# A helical minibinder for the pyrophosphatase PpaX

A phenylalanine stands out on one face of the Bacillota pyrophosphatase PpaX, a large nonpolar ring in a site rich in glutamates and arginines. The binder considered here is a helical protein of 73 residues modelled against that face.

Target sequence: MTEPHTSRHTTNTQTKHGPKLRSQGASAEGARCPFHAVLFDLDGTLLDTTQAIYESLKYTIRHFTGATPKDEELHPYMGLPVFEQFSKLLPGRAVEACEVYEAHNLSIHKDYVKPYPGAVDVLQALKANGVKIALVTSKRRRTATVGLEIAGITHLFDATVFCEDTPENKPHPAPVLKALDLLGCTQESASINQTFPLNVLMVGDSPWDIASAKNAQRFLEEKAKSSGSGPSPAVPVIKTAGVTYGAFPKEAVAAQNPDYILDSISQVLTLCALEA

Starting binder: MALADYYKELSPEDKAIFEEFAEWLLERQPNWAELAIELLFIPSDDPDFTEQVREWSEQLIGWFEEFRAKKRQ

In silico complex, binder last:
């Protein structure tokens, strides 16, 4: 329906007021986005950071051992949080390794980090159509902000959750719960007139993204059961989409039984009945 | 107190004990272990050093000091 959004490098011209939901006698224009909100992971989902990670791992291991591993040797570790990676790769030196890794990773960010094709357009189309957007990332705010500025997408998020914002990381539900609270999608945070259930989509490239969202759904359902005998409690419905183009193999993501498997980020618009 | 500032002032011997503490924590509370590492990048003069980061830092310092005391026994 609507033309893809311009990239961050394109000055917002006169073109327009962005994509429009169309509504006409035909079935396509009658579809409405089923999601009130979409939550996105950053690395491997919106931003292609895979090469920056490989380069930083290689640099760090060379720093401590004098040898540079091949990418194949690093592949089994790519799914692990950074301290766990180095606890296995450089045991006894993992804290120091994380320090070296972070400094190098930050220093090369602008050379290796870029949005995946279609990511900016997806965010722009969602924003233009009133779909709330949150970022839910395990990345530190400072480092994530560098990548967001490179891609020109910082202003598109209605809420952001970085690793500093919760003590528990994915797959724990806390980061997703925090994002939902900030978006007004929980009973405690919603306006008095908000109708439930709200449909929410979590999009990520890792098993942890899918698990975190499912754990959040479970948590909210259990909380609602314990809150009283009233009618249906105000619990959002959290759907999950795993992308295949990120850092994790499709099989690892699929094993978490996401509701959708996406081969490109642009398919989020298809799920939302929108066009770029 | 920021964990980053505390860690920076540790002796090399105590930094090695902190490494052992972080590994011990990883086996028991993996999210807290990863958080500890992230907090090493947020010194008290960093704009990201919020009240929440201070509270988490102080919790981790307390746990480390208990760990270190037991190790020295």
């Amino acid at each position: 329906m609507t033309e893809p959004h311009t990239s961050r490098h394109t000055t917002n011209t006169q073109t327009k007021h962005g994509p429009k939901l169309r509504s006409q006698g035909a079935s396509a224009e009658g579809a409405r986005c089923p999601f009130h909100a979409v939550l996105f992971d950053l690395d491997g989902t919106l931003l292609d950071t895979t090469q920056a990670i490989y380069e930083s791992l290689k640099y760090t291991i060379r720093h401590f051992t004098g040898a540079t591993p091949k990418d194949e040797e690093l592949h089994p570790y790519m799914g692990l949080p950074v301290f766990e990676q180095f606890s296995k790769l450089l045991p006894g030196r993992a804290v120091e390794a994380c320090e070296v890794y972070e400094a190098h990773n930050l220093s090369i960010h602008k050379d290796y980090v870029k949005p995946y094709p279609g990511a900016v357009d997806v965010l722009q189309a969602l924003k233009a159509n009133g779909v709330k957007i949150a970022l839910v990332t395990s990345k530190r705010r400072r480092t994530a902000t560098v990548g967001l500025e490179i891609a020109g997408i910082t202003h598109l998020f209605d809420a952001t959750v970085f690793c500093e914002d919760t003590p528990e990381n994915k797959p724990h539900p806390a980061p997703v719960l925090k994002a939902l609270d900030l978006l007004g999608c929980t009973q405690e945070s919603a306006s008095i007139n908000q109708t439930f259930p709200l449909n929410v989509l979590m999009v990520g490239d890792s098993p942890w993204d899918i698990a975190s969202a499912k754990n959040a759904q479970r948590f909210l359902e259990e909380k609602a059961k314990s809150s009283g005998s009233g009618p249906s409690p105000a619990v959002p419905v959290i759907k999950t989409a795993g992308v295949t183009y990120g850092a994790f193999p499709k099989e690892a993501v699929a094993a978490q039984n996401p509701d959708y498997i996406l081969d490109s980020i642009s398919q989020v618009l298809t799920l939302c009945a929108l066009e770029a | 107190m920021a964990l980053a500032d505390y860690y920076k002032e540790l002796s090399p011997e105590d930094k090695a004990i902190f490494e052992e503490f972080a590994e011990w924590l990883l086996e028991r509370q993996p999210n807290w272990a990863e958080l500890a590492i992230e907090l090493l990048f947020i010194p008290s003069d960093d704009p990201d050093f919020t009240e929440q980061v201070r509270e988490w830092s102080e919790q981790l310092i307390g746990w480390f000091e208990e760990f270190r005391a037991k190790k020295r026994q």

The ring belongs to target Phe83, which forms a nonpolar patch with Val95 and Cys98. The binder's second and third helices cover this patch, and the third continues toward target Glu102 and Arg140. A binder loop and the fourth helix meet target Arg141, Arg142 and the stretch around Glu164.

All structures here are computed rather than measured, as is every judgment that binding strengthens, weakens or holds steady. Each design applies substitutions chosen by a script to the running best, initially the starting binder, and is compared with it.

## The Val95 edge and the third helix

The first design combines Y7H and W32I, and predicted affinity is essentially unchanged. Binder Tyr7, in the first helix, rests against target Val95, whereas histidine only grazes Val95 and Glu99. In the third helix, Trp32 has no consistent partner, and isoleucine just brushes target Pro167. Both positions appear peripheral, and the starting binder remains the running best.

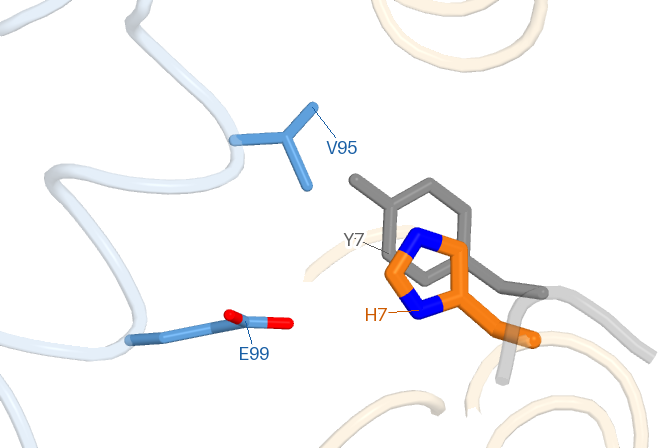
Y7H is shown near target Val95 and Glu99, with the old side chain in gray, the new one in orange and target residues in blue. Here and below, any dashes link polar atoms that lie close in one sampled model; a bond that most other predictions lack is treated as absent in the text.

E38Y, in the third helix, is disfavored by the calculation. Binder Glu38 lies against target Cys163, while tyrosine gives up that contact for a glancing one with Arg140. A rigid ring may fit this space less well than a slender, flexible side chain. The glutamate stays.

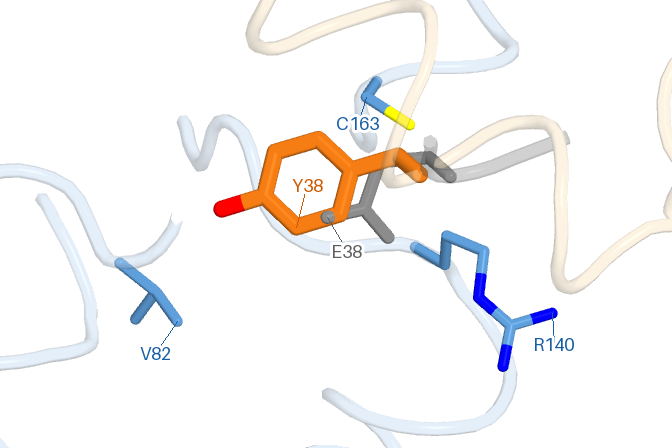
E38Y is shown with target Val82, Arg140 and Cys163.

With L26F and E34K together, the modelled interface deteriorates. Phenylalanine at binder position 26 touches target Phe83 and Glu84, as leucine does. Binder Glu34 lies against target Pro81 and Phe83 and forms hydrogen bonds to the backbone of Phe83 and Glu84. Lysine keeps Pro81 and reaches Asn169, but loses those bonds and the contact with the ring. A carboxylate can accept hydrogen bonds from backbone amides and a lysine side chain cannot, so E34K is the likelier cause, although the pair does not isolate it. Neither substitution is kept.

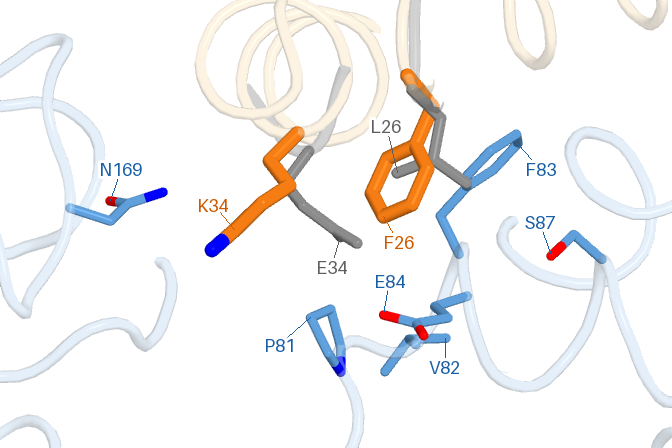
E34K and L26F are shown with target Pro81, Val82, Phe83, Glu84, Ser87 and Asn169.

The next design carries F41K, and predicted affinity falls sharply. Binder Phe41, at the end of the third helix, sits against target Glu99, Glu102 and Arg140. Lysine forms a salt bridge with Glu102, and its backbone bonds to Arg140, but the Glu99 contact disappears, as does the bond from binder Glu34 to the target Phe83 backbone. Charged residues have hydrocarbon stems, and these may offer a surface better suited to a nonpolar partner than to another charge. Phe41 is retained.

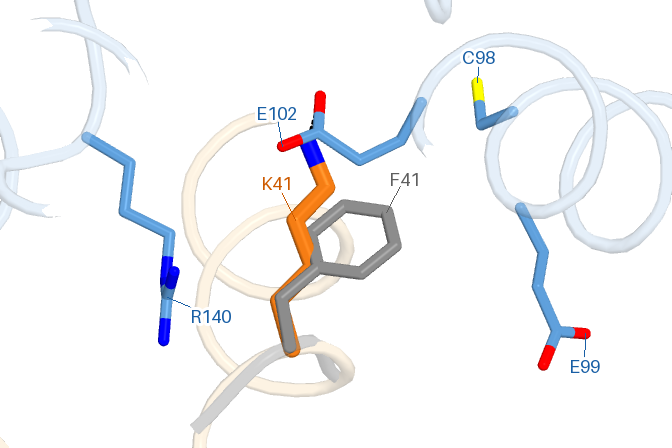
F41K is shown among target Cys98, Glu99, Glu102 and Arg140.

## From Phe83 to Cys163

A22P, in the second helix, is expected to hurt greatly. Binder Ala22 sits directly against target Phe83, and with proline the calculation finds no reliable placement for the binder. Proline lacks the amide hydrogen that a helix needs, so it plausibly distorts the segment facing the ring. The design is set aside.

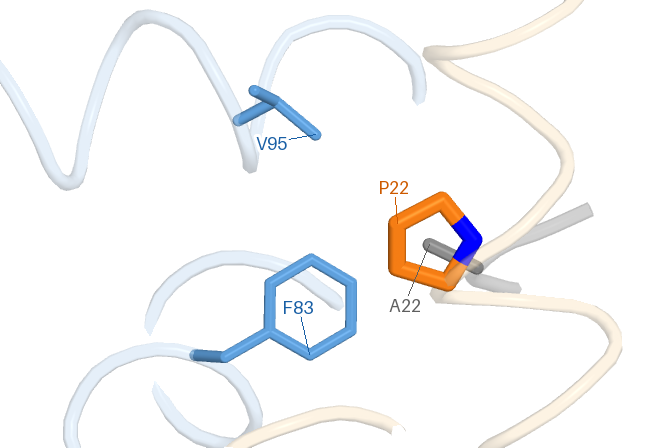
A22P is shown beside target Phe83 and Val95.

When I37V, E38Q and W56Y are made together, the modelled interface improves. At binder position 37, valine keeps target Phe83 and Cys98 but, in this model, lacks isoleucine's contact with Val95. Gln38 preserves the contact with target Cys163 while removing a negative charge near an acidic surface, which may be useful. Tyr56, in the fourth helix, retains target Thr166 and Pro167 but not tryptophan's contact with Glu164. Nearby, binder Gln52 gains a hydrogen bond to the backbone of target Asp165. No single substitution can be credited, and all three enter the running best.

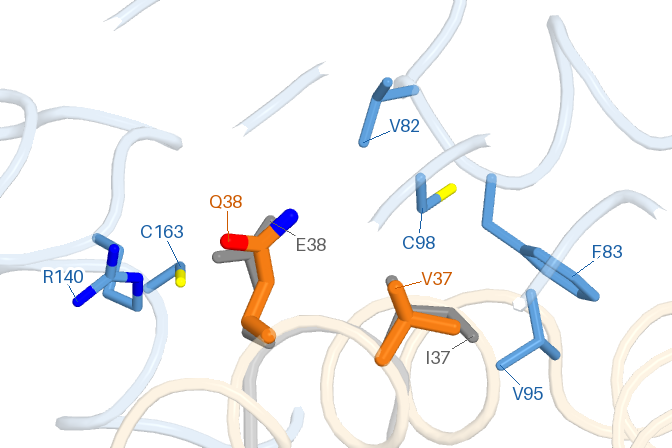
I37V and E38Q are shown with target Val82, Phe83, Val95, Cys98, Arg140 and Cys163.

The combination of V37I, Q38Y and D48E is strongly disfavored by the calculation. Binder Ile37 regains target Val95, Tyr38 touches Arg140 as well as Cys163, and Glu48 keeps the salt bridge that the loop aspartate makes with target Arg141. The losses lie elsewhere, as binder Ile42 leaves target Arg140 and binder Val53 leaves target Glu164. These shifts hardly explain so large a decline, though tyrosine at position 38 is a suspect, given its earlier result alone. The running best is unchanged.

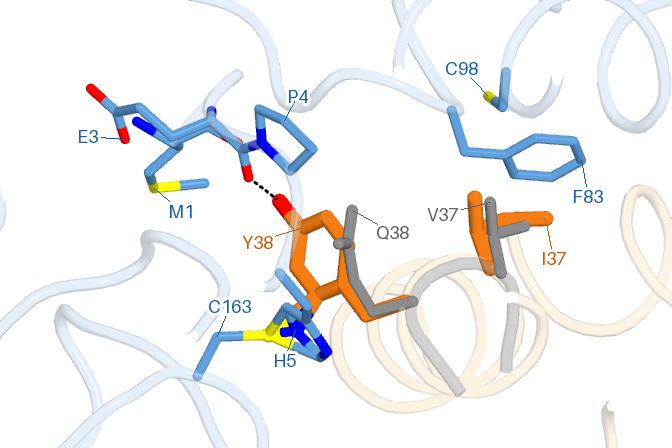
Q38Y and V37I are shown with target residues including Phe83, Cys98 and Cys163.

## The Arg140 surface and the Phe83 rim

Predicted affinity falls with F41V. Where binder Phe41 spans target Glu99, Glu102 and Arg140, valine reaches only Arg140. Binder Ile42 also loses that arginine, and binder Glu23 and Gln52 lose hydrogen bonds to the target backbone. Nonpolar character alone seems insufficient here, since the short, branched valine cannot cover the surface. It is not kept.

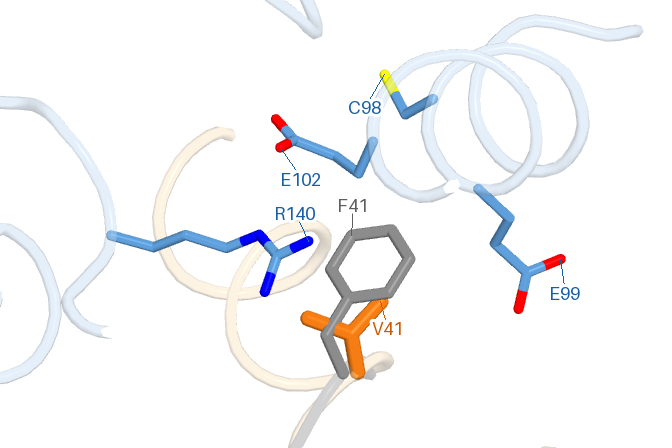
F41V is shown with target Cys98, Glu99, Glu102 and Arg140.

Q29N leaves predicted affinity about where it was. This position lies in the loop between the binder's second and third helices, and neither amide side chain makes a lasting contact with the target. Shortening it therefore probably matters little, and the running best keeps Gln29.

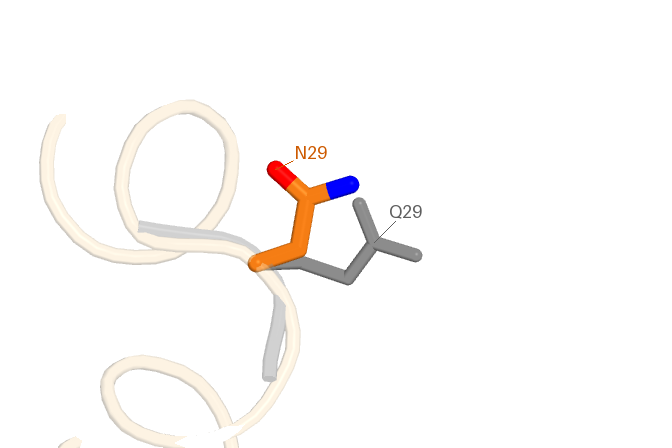
Q29N is shown with no target residue close enough to be drawn.

With A33W, the modelled interface deteriorates severely. Binder Ala33, in the third helix, is another small residue touching target Phe83, and the tryptophan design yields no trustworthy model of the complex. The indole probably needs more room than is available beside the target's ring. Alanine stays.

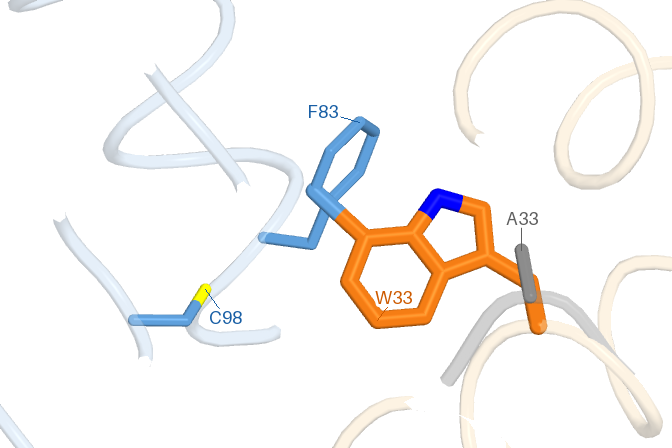
A33W is shown next to target Phe83 and Cys98.

A design pairing E34I with F41Y is expected to hurt binding badly. Isoleucine at binder position 34 touches only target Pro81, giving up both the Phe83 contact and the hydrogen bonds to the backbone of Phe83 and Glu84. Binder Tyr41 keeps the partners of phenylalanine and adds bonds to the backbone of target Cys98 and Glu99, while outlying contacts, such as that of binder Tyr7 with target Val95, vanish. The effects cannot be separated, but the resemblance to the E34K design suggests that the glutamate's bonds matter. Both substitutions are dropped.

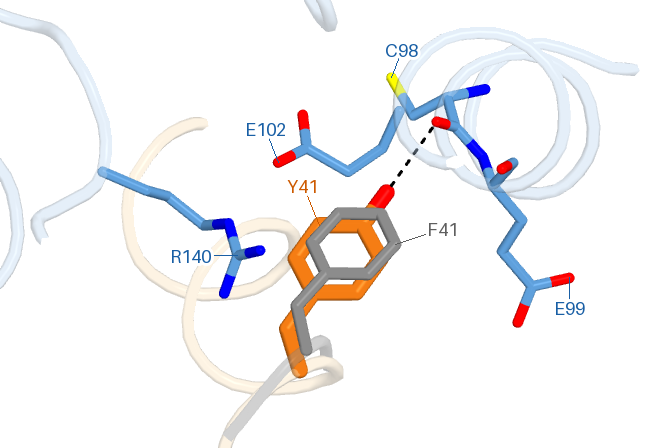
F41Y is shown with target Cys98, Glu99, Glu102 and Arg140.

The calculation disfavors A22T. Threonine keeps the contact of binder Ala22 with target Phe83 and adds Val95, so lost contacts do not explain the result. Its branched side chain may crowd the junction, and it suits a helix less well than alanine does. Together with A22P, this suggests a need for a small, helix-forming residue, and Ala22 remains.

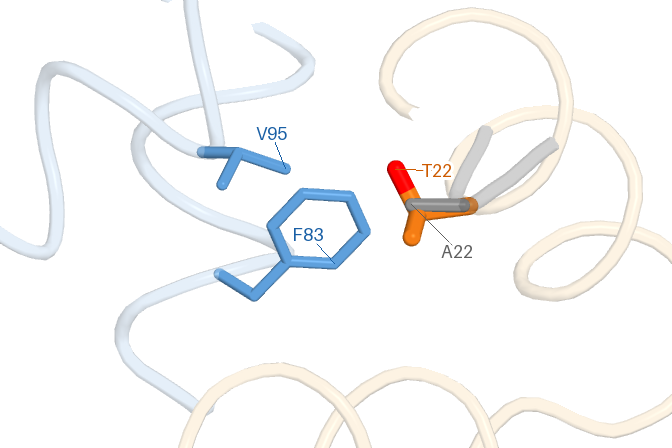
A22T is shown beside target Phe83 and Val95.

## Around Glu102 and Glu84

F41L and Q52N come together, and predicted affinity rises. Binder Leu41 gives up target Glu99 but holds Glu102 and Arg140, reaching farther than valine without the charge of lysine. Asn52, in the fourth helix, keeps the hydrogen bond to the backbone of target Asp165, though it no longer lies against that residue. Elsewhere, binder Gln38 gains a hydrogen bond to target Glu102, and binder Glu34 gains one to the backbone of target Val82 while nearing the like charge of Glu84. The third helix may be seated better, but the credit belongs to the pair. Both substitutions join the running best.

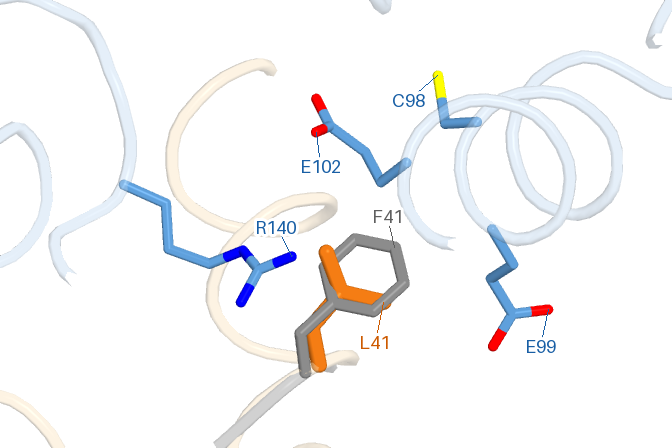
F41L is shown among target Cys98, Glu99, Glu102 and Arg140.

A design with N31A, V37E and Q38Y is heavily disfavored by the calculation. In the running best, binder Asn31 touches target Glu168 and Asn169 and bonds to the latter's backbone. Binder Val37 now meets target Phe83, Val95 and Cys98, and binder Gln38 engages target Glu102 and Cys163. The altered binder cannot be placed with confidence, so its contacts are unknown. Removing an amide, putting a charge against the nonpolar patch and inserting tyrosine at position 38 could each contribute. None is carried forward.

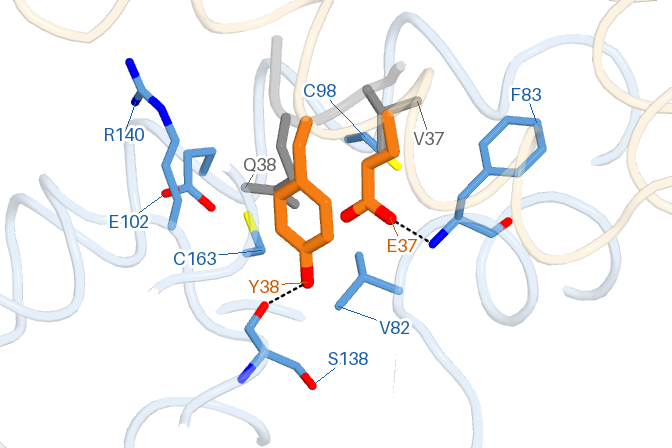
V37E and Q38Y are shown with target residues including Phe83, Cys98, Glu102, Arg140 and Cys163.

L26H, in the second helix, is expected to help. In the running best, binder Leu26 touches only target Phe83, whereas histidine touches Glu84 as well. A polar ring may suit this boundary between an aromatic side chain and a carboxylate. Leucine and phenylalanine reach both residues in earlier models, so the advantage probably lies in the chemistry of the contact more than in its presence. The substitution is kept.

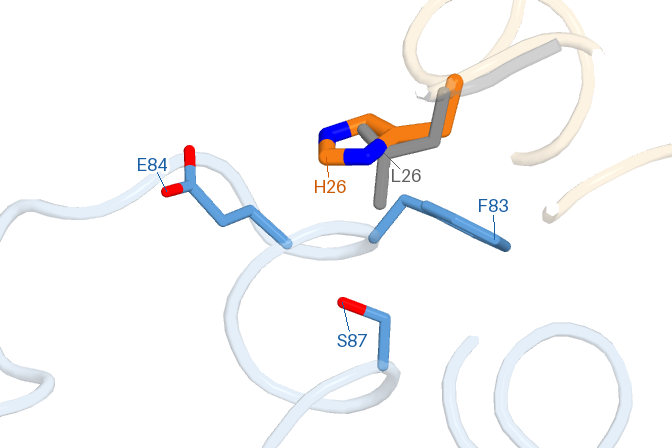
L26H is shown with target Phe83, Glu84 and Ser87.

## The interface as a whole

The best design overall carries L26H, I37V, E38Q, F41L, Q52N and W56Y. The calculation favors it far above the starting binder and models its interface with confidence.

Final binder: MALADYYKELSPEDKAIFEEFAEWLHERQPNWAELAVQLLLIPSDDPDFTENVREYSEQLIGWFEEFRAKKRQ

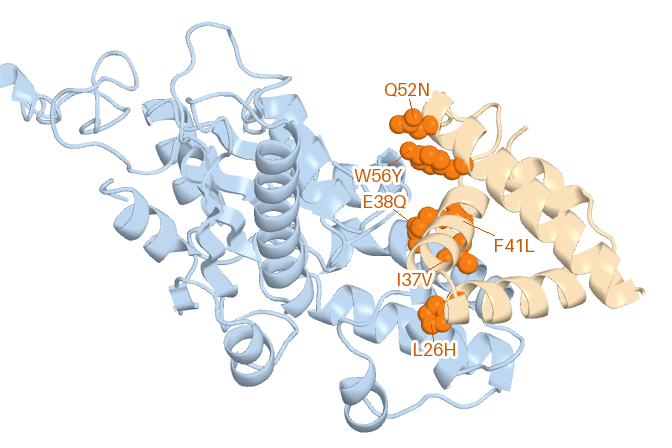
The whole final complex is shown with the target in pale blue, the binder in pale orange and the side chains that differ from the start as orange spheres.

The predictions favor a binder that fits closely around target Phe83. That means alanine at binder positions 22 and 33, a modest nonpolar residue such as valine at 37, and histidine at 26, where the ring borders target Glu84. They also support glutamate at binder position 34, bonded to the target backbone from Val82 to Glu84, although its replacements appear only alongside other substitutions.

Toward target Glu102, Arg140 and Cys163, the favored designs place leucine or phenylalanine at binder position 41 and a slender polar residue such as glutamine at 38. In the final model, binder Glu19 bonds to the target backbone around Val95, Asp46 and Asp48 pair with target Arg142, and Tyr56 covers target Thr166 and Pro167, but their individual contributions are untested.

The predictions argue against proline or threonine at binder position 22, tryptophan at 33, tyrosine at 38, and lysine or valine at 41. More tentatively, they discourage a charge at 37 and the loss of a hydrogen bond acceptor at 34.